# Minibinder mutations against a Bet v I/major latex protein domain from Morella rubra

The target was a Bet v I/Major latex protein domain-containing protein from Morella rubra. Its site comprised hydrophobic helix surfaces and the adjoining strands and loops, which the 78-residue binder met with a helix, a loop and strands of its own. All structures and binding outcomes came from computation, not measurement.

Target sequence: MAQLGKLQLKVAIKSPADKFFGFFKNNMTRFVQIFPEYFKSVEILGGGVEIEEGSVVSSRSTPMTAKAKFGDVDSESRSMTFTVIDGDILKLYKTFKANLQVTGSGYANWVIEYEKVNDSAPDPEIYKDMSAKVSKGVDAYLTGA

Starting binder: MRRFLRRLILFFLAPIARPPPEFGRGDGYYFEVTIRELDEDDDTVTFMVQIDYYRPNDDRPVGRVIFYLDIPLDELDN

The predicted pose of the binder on its target:
């Protein structure tokens, strides 16, 4: 039984490749403009000051957490990666790694590589579906649609 | 099954959202995502997604981004 898997997705984009790739490098807070039906607000806290959790935030269930590490950004090939290193996603996958590459030919190429902890873990189709939705929303935003 | 994956959807947002550029572009930066379900009404769940960004070998965050999201239940259950 295969526990190693790979999902690939090509999304055709109309935006110039450098502009599309540049969004994922720098412009995350714009999700409140791109998907206002989901993202209601964003707060950005910066600096070297320790950020304390002093607020009482009522949660209906145990919070889910994950840690991931950014790989190098290769601006020449318009490629970036991340790798999960800890947290709740590792209950399903021993390894989980994602890559975005934006081609000059007008595609956003997503690759998700993973190893399931056992056969009952699902293929991570939800991440593939989300990558498509995000790519299409960002492309529409950048082209003024 | 779908309920189990429900919260994993929001984890995806952090991997494609890079830290503010003034905190560097080098190797080995990492982030931690915390997803809290805050409220649910007839057809919508409210999530708080907190993303903490870290330089390599440093456990003090260089920045934090907090999103508040409303997601329709039928999109979480499909």
């Amino acid at each position: 039984m295969a526990q190693l898997g790979k999902l690939q997705l090509k999304v055709a984009i109309k935006s110039p490749a450098d502009k599309f790739f540049g969004f994922f490098k720098n412009n995350m807070t714009r999700f409140v403009q791109i998907f206002p039906e989901y993202f209601k607000s964003v707060e950005i806290l910066g600096g070297g000051v320790e950020i304390e959790e002093g607020s009482v935030v009522s949660s209906r269930s145990t919070p889910m957490t994950a840690k991931a590490k950014f790989g190098d950004v290769d601006s020449e090939s318009r490629s970036m990666t991340f790798t999960v290193i800890d947290g709740d996603i590792l209950k399903l996958y021993k390894t989980f790694k994602a890559n975005l590459q934006v081609t000059g030919s007008g595609y956003a190429n997503w690759v998700i590589e993973y190893e399931k902890v056992n056969d009952s873990a699902p293929d991570p189709e939800i991440y593939k579906d989300m990558s498509a939705k995000v790519s299409k929303g960002v492309d529409a935003y950048l082209t003024g649609a | 099954m779908r309920r189990f994956l429900r919260r994993l959807i929001l984890f995806f947002l952090a991997p494609i959202a890079r830290p503010p550029p003034e905190f560097g572009r080098g190797d080995g930066y990492y982030f931690e995502v915390t997803i809290r379900e805050l409220d649910e009404d007839d057809d919508t769940v409210t999530f708080m997604v907190q993303i903490d960004y870290y330089r390599p070998n440093d456990d003090r965050p260089v920045g934090r981004v907090i999103f508040y999201l409303d997601i329709p239940l039928d999109e979480l259950d499909n």

Each round mutated the template, the best binder so far, and was compared with it.

## The helix and following loop

Round 1 put glycine in place of helix residue Arg7, which rested on target Met64. Predicted binding was essentially unchanged. Gly7 only grazed the target, and binder Met1 took over the Met64 contact, perhaps compensating.

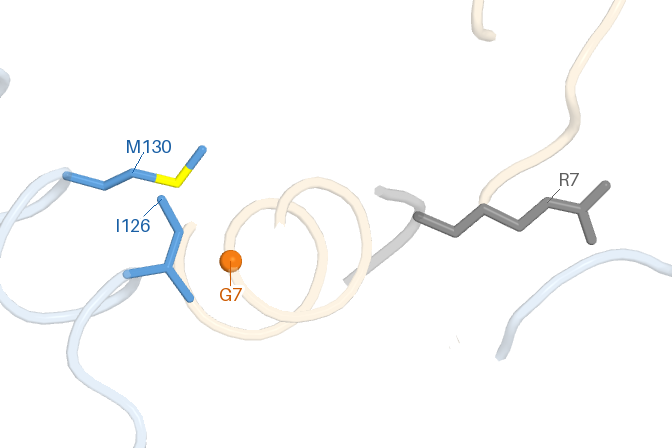
Glycine in place of Arg7 near target Ile126 and Met130, with the old side chain gray, the new residue orange and the target blue. Only one of the repeated predictions is pictured each time, with dashes for its possible hydrogen bonds; the text counts only contacts that most of the models share.

Round 2 placed phenylalanine at Leu5, a helix residue touching target Pro122. The two designs performed alike in silico. The ring also reached Ile126, without evident benefit.

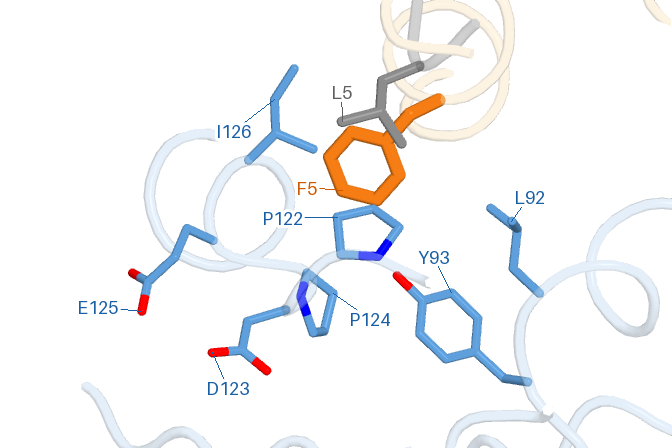
Phenylalanine in place of Leu5, near target Pro122 and Ile126.

In round 3, tyrosine replaced loop residue Pro19, which lay against target Phe70. Expected binding held steady. Tyr19 kept that contact and added a backbone hydrogen bond to target Lys25, while several contacts elsewhere lapsed.

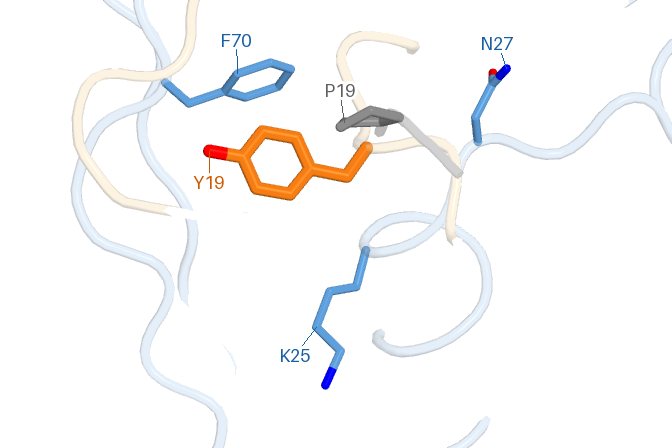
Tyrosine in place of Pro19, with target Lys25 and Phe70.

## The strand edges

Round 4 introduced tyrosine in place of loop residue Asp27, near the like-charged target Asp72, and tryptophan in place of third-strand Leu69, against target Tyr38 and Phe39. The variant underperformed in silico. Trp69 kept both partners, but binder Pro72 lost Tyr38. Crowding may have outweighed the relief of charge repulsion, although neither mutation was tested alone.

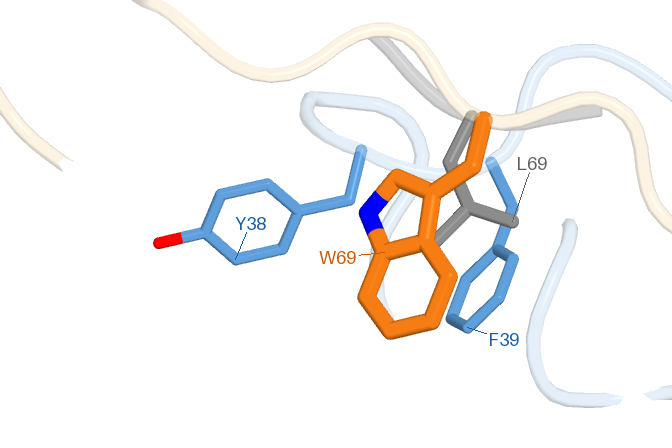
Tryptophan in place of Leu69, with target Tyr38 and Phe39.

Round 5 put glutamate in place of third-strand Val65, which skimmed target Met28, Val42 and Glu43, and aspartate in place of loop residue Glu75, which touched target Tyr38 and formed a salt bridge with Lys133. A far weaker binder was expected. Asp75 retained only a hydrogen bond to Tyr38, and Glu65 brought charge near hydrophobic residues and acidic Glu43. Either could have been costly.

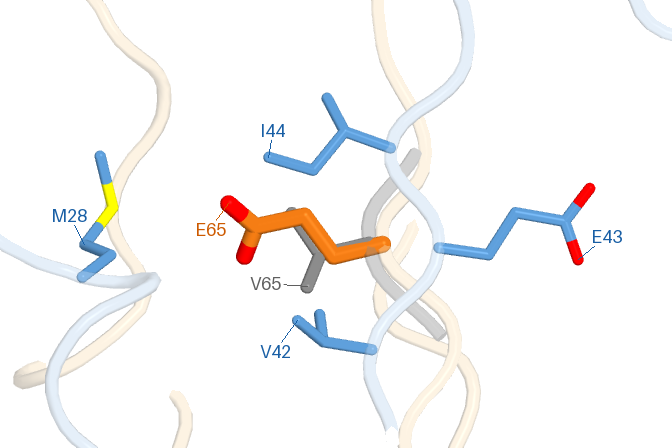
Glutamate in place of Val65, near target Met28, Val42, Glu43 and Ile44.

Round 6 substituted aspartate for first-strand Phe31, which made a backbone hydrogen bond with target Ala68 and packed against Ala68 and Phe70. The design underperformed severely in silico. Its backbone bond moved to Phe70, suggesting that a small, charged residue could not hold the original pairing on this nonpolar patch.

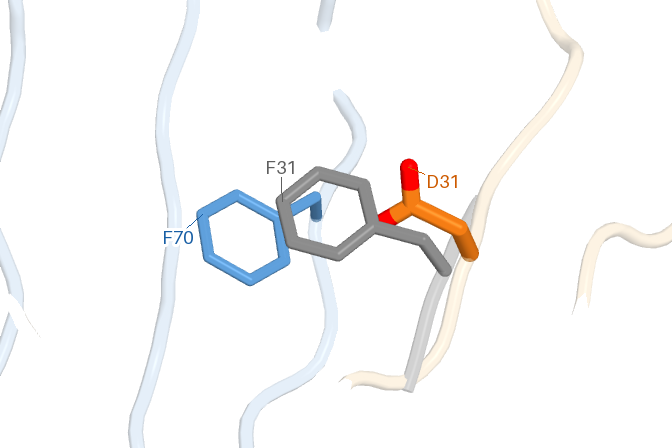
Aspartate in place of Phe31, with target Phe70.

Round 7 placed leucine at both Phe31 and Ile35, whose backbone paired with target Met64. Predicted binding stayed level. Both backbone bonds and the packing on Ala68 and Phe70 survived, so an aromatic ring seemed dispensable at position 31.

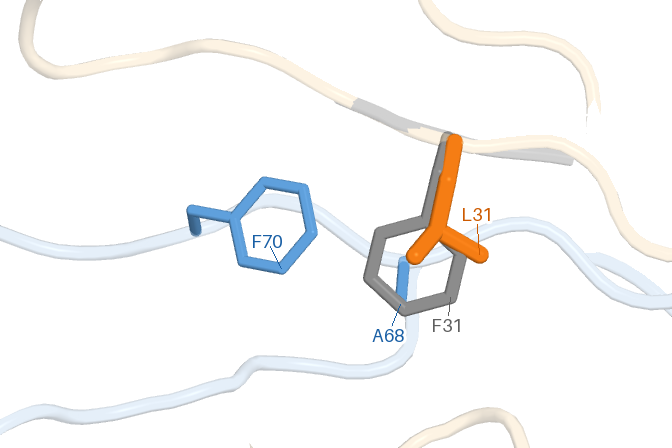
Leucine in place of Phe31, with target Ala68 and Phe70.

Round 8 tried tryptophan in place of the same Phe31, over target Ala68 and Phe70. This was expected to be a much weaker binder. The pose shifted, and Trp31 left Ala68 for Phe70, Val73 and Met80. The position apparently needed moderate size as well as hydrophobicity.

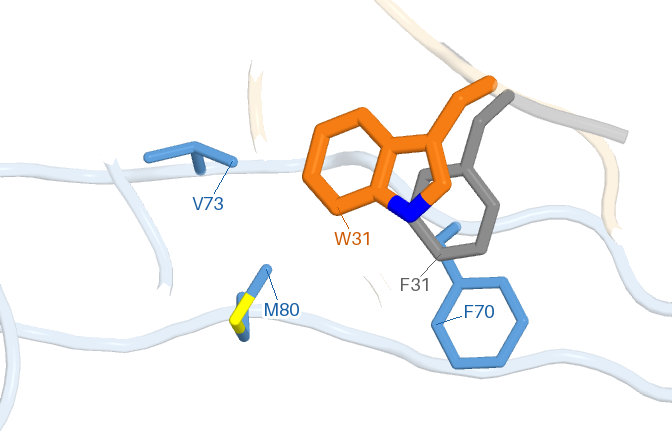
Tryptophan in place of Phe31, with target Phe70, Val73 and Met80.

Round 9 put alanine in place of Val62 and glutamine in place of Arg64, third-strand residues whose backbones paired with target Gly47 and Leu45, respectively. The variant matched the template in silico. Both bonds persisted, and Gln64 packed on Leu45 and Ile51 as arginine had, consistent with a largely backbone-mediated edge.

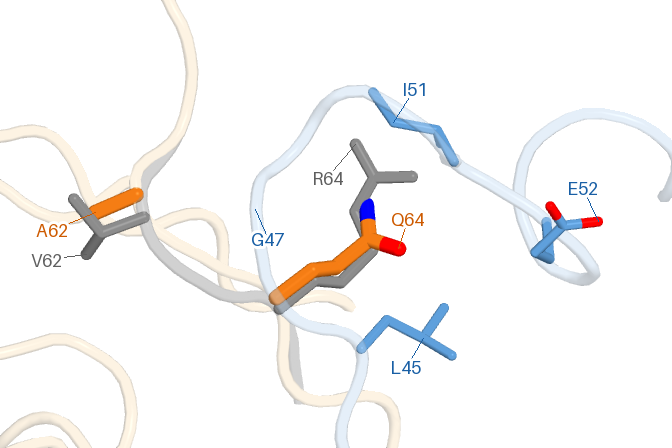
Alanine in place of Val62 and glutamine in place of Arg64, with target Leu45, Gly47 and Ile51.

In round 10, asparagine replaced Ile66, a backbone partner of target Glu43. Expected binding scarcely moved. Asn66 kept the pairing and added another hydrogen bond to Glu43, which perhaps merely replaced one to water.

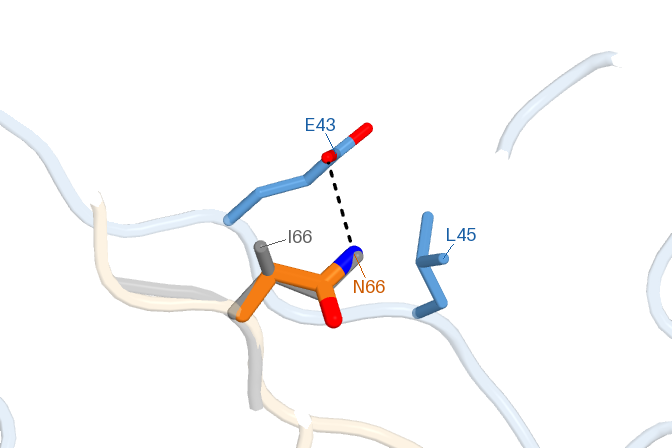
Asparagine in place of Ile66, with target Glu43 and Leu45.

## The helix–loop junction and first strand

Round 11 put isoleucine in place of Pro15, just beyond the helix and against target Phe82. The variant outperformed the template in silico and replaced it. Ile15 packed on target Phe31 and Val134, and the helix contacts rearranged, with binder Leu10 reaching Ile89 and Phe11 reaching Phe35. Exchanging rigid proline for a larger hydrophobic residue probably let this segment seat better.

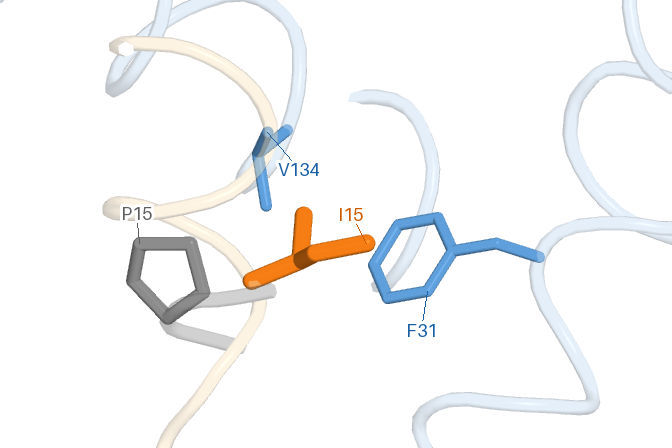
Isoleucine in place of Pro15, with target Phe31 and Val134.

Round 12 introduced lysine in place of first-strand Arg36, against target Ser59 and Pro63, and proline in place of loop residue Glu40, salt-bridged to target Arg60. No clear difference in binding was predicted. Lys36 added a hydrogen bond to the Val57 backbone, and Pro40 simply rested on Arg60, so the bridge appeared expendable.

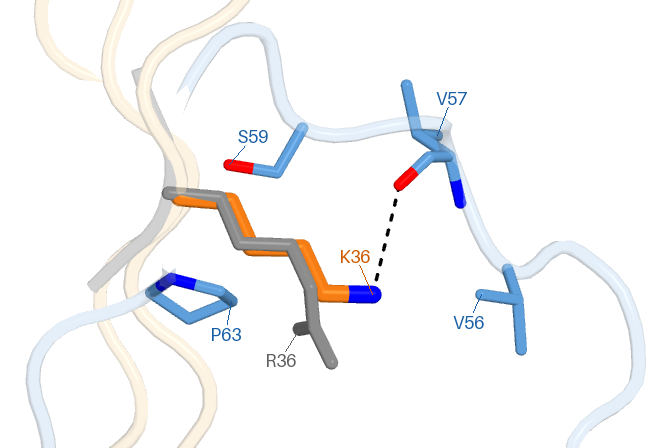
Lysine in place of Arg36, with target Val57, Ser59 and Pro63.

Round 13 combined lysine in place of helix residue Leu13, now against target Ala66 and Phe82, with methionine in place of Glu40, the partner of Arg60. The pair greatly underperformed in silico. Met40 packed on Arg60, while Lys13 lay among nonpolar Ala66, Ala68 and Val84. Because round 12 had tolerated losing the bridge, burying the lysine's charge was the likelier cause.

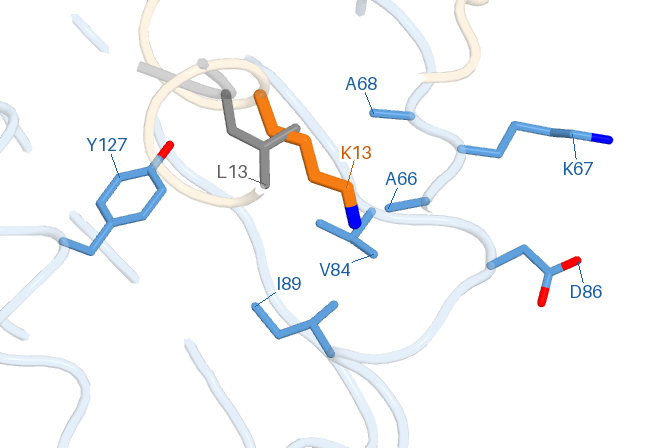
Lysine in place of Leu13, with target Ala66, Ala68 and Val84.

Round 14 put leucine in place of Ile15, against target Phe31 and Val134, and histidine in place of Val33, a backbone partner of target Ala66. Performance in silico was comparable. These contacts all remained, suggesting that either aliphatic residue suited position 15.

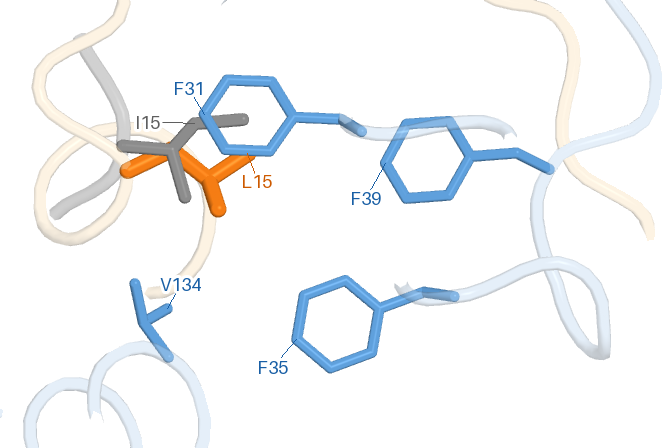
Leucine in place of Ile15, with target Phe31 and Val134.

## The helix face and neighboring strands

In round 15, leucine replaced helix residue Ile9, which now lay along target Met64, Thr65 and Ala66. An equally strong binder was expected, more or less. The similarly sized Leu9 kept those contacts and also touched Ile89.

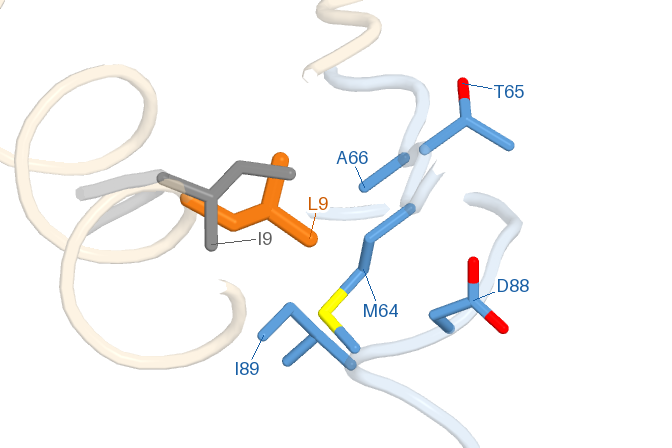
Leucine in place of Ile9, with target Met64, Thr65, Ala66 and Ile89.

Round 16 put alanine in place of helix residue Arg6, which leaned on target Leu92. The result was expected to be a weaker binder. Ala6 made no lasting contact, the pose shifted, and binder Leu5 and Ile9 lost Met64. The long arginine side chain may have braced the helix.

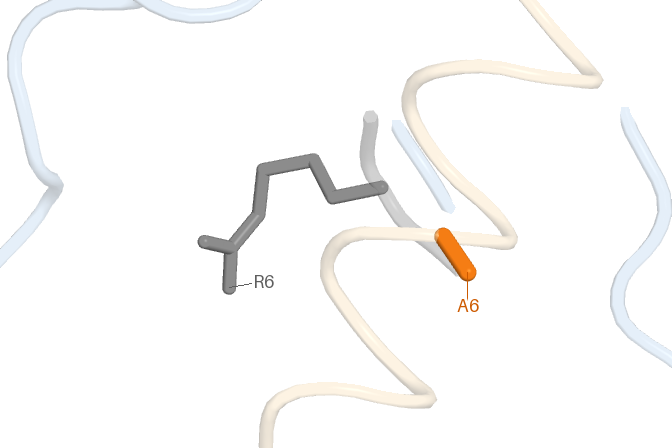
Alanine in place of Arg6, with no target residue near enough to draw.

Round 17 introduced glutamine in place of loop residue Gly28, which brushed target Lys69 and Phe70, and tryptophan in place of first-strand Glu32, against target Lys67. This combination underperformed in silico. Gln28 gained no firm contact, and Trp32 packed on Ala66 instead of Lys67. Losing either glycine's flexibility or an acid beside the lysine could have contributed.

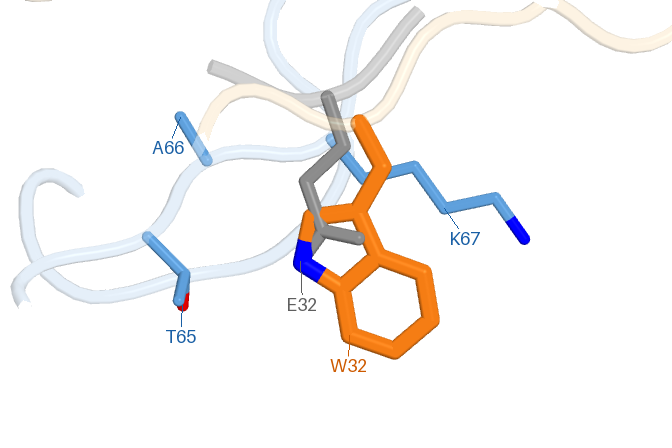
Tryptophan in place of Glu32, with target Thr65, Ala66 and Lys67.

Round 18 put leucine in place of Val33, paired with target Ala66, and arginine in place of Glu37, which held target Arg60 through a backbone bond and a salt bridge. Predicted binding was little affected. Leu33 added packing on Ala66, whereas Arg37 lost both bonds. The contacts did not readily explain this tolerance.

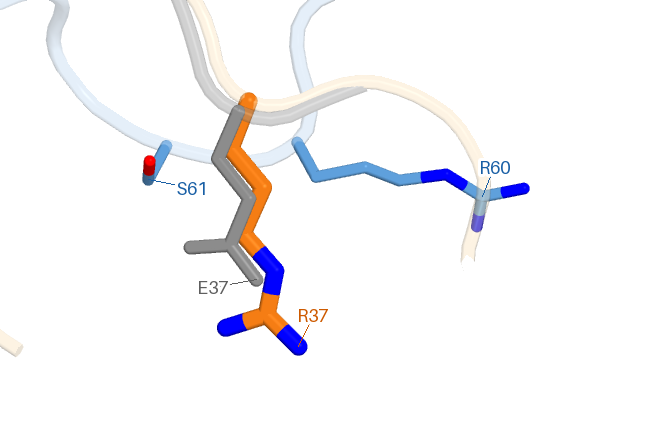
Arginine in place of Glu37, with target Arg60 and Ser61.

Round 19 placed phenylalanine at helix residue Leu10, against target Ile89, Ile126 and Tyr127, and glutamine at second-strand Met48, against target Val57. Expected to be a stronger binder, the variant became the template. Gln48 stayed on Val57, while Phe10 kept its partners and reached Phe96. Fuller occupation of this hydrophobic pocket was a plausible reason, although neither mutation was isolated.

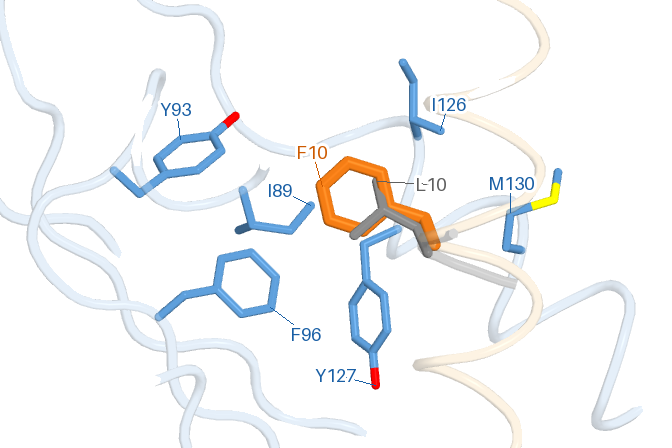
Phenylalanine in place of Leu10, with target Ile89, Phe96, Ile126 and Tyr127.

## The whole interface

The best design carried Phe10, Ile15 and Gln48. It far outperformed the starting binder in silico, and its interface was predicted with confidence.

Final binder: MRRFLRRLIFFFLAIIARPPPEFGRGDGYYFEVTIRELDEDDDTVTFQVQIDYYRPNDDRPVGRVIFYLDIPLDELDN

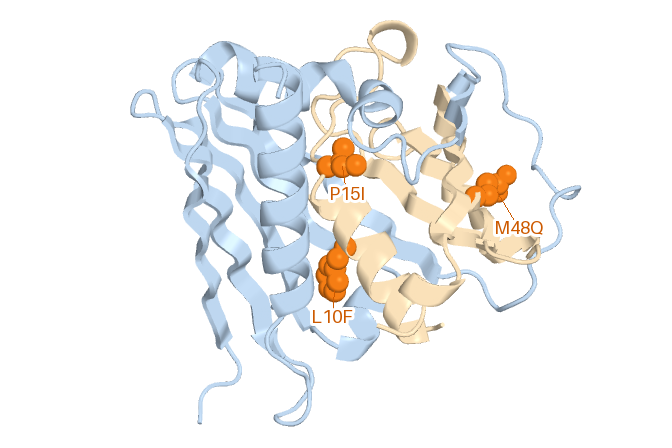
The final complex, with the target pale blue, the binder pale orange and the mutated side chains as orange spheres.

The predictions favored a hydrophobic helix accompanied by two paired strand edges. On the binder, they supported phenylalanine at position 10 near target Ile89 and Phe96, a nonpolar residue at 13, isoleucine or leucine at 15 against target Phe31 and Val134, and arginine over alanine at 6. Binder position 31 suited phenylalanine or leucine over target Ala68 and Phe70. Positions 33, 35, 62, 64 and 66 accepted other side chains while their backbone bonds persisted.

The predictions disfavored charge or excess bulk at position 31 and, less certainly because the mutations came in pairs, charge at 13 or 65 and tryptophan at 32 or 69. Extra hydrogen bonds brought no clear computed gain, and the salt bridges to target Arg60 appeared individually dispensable.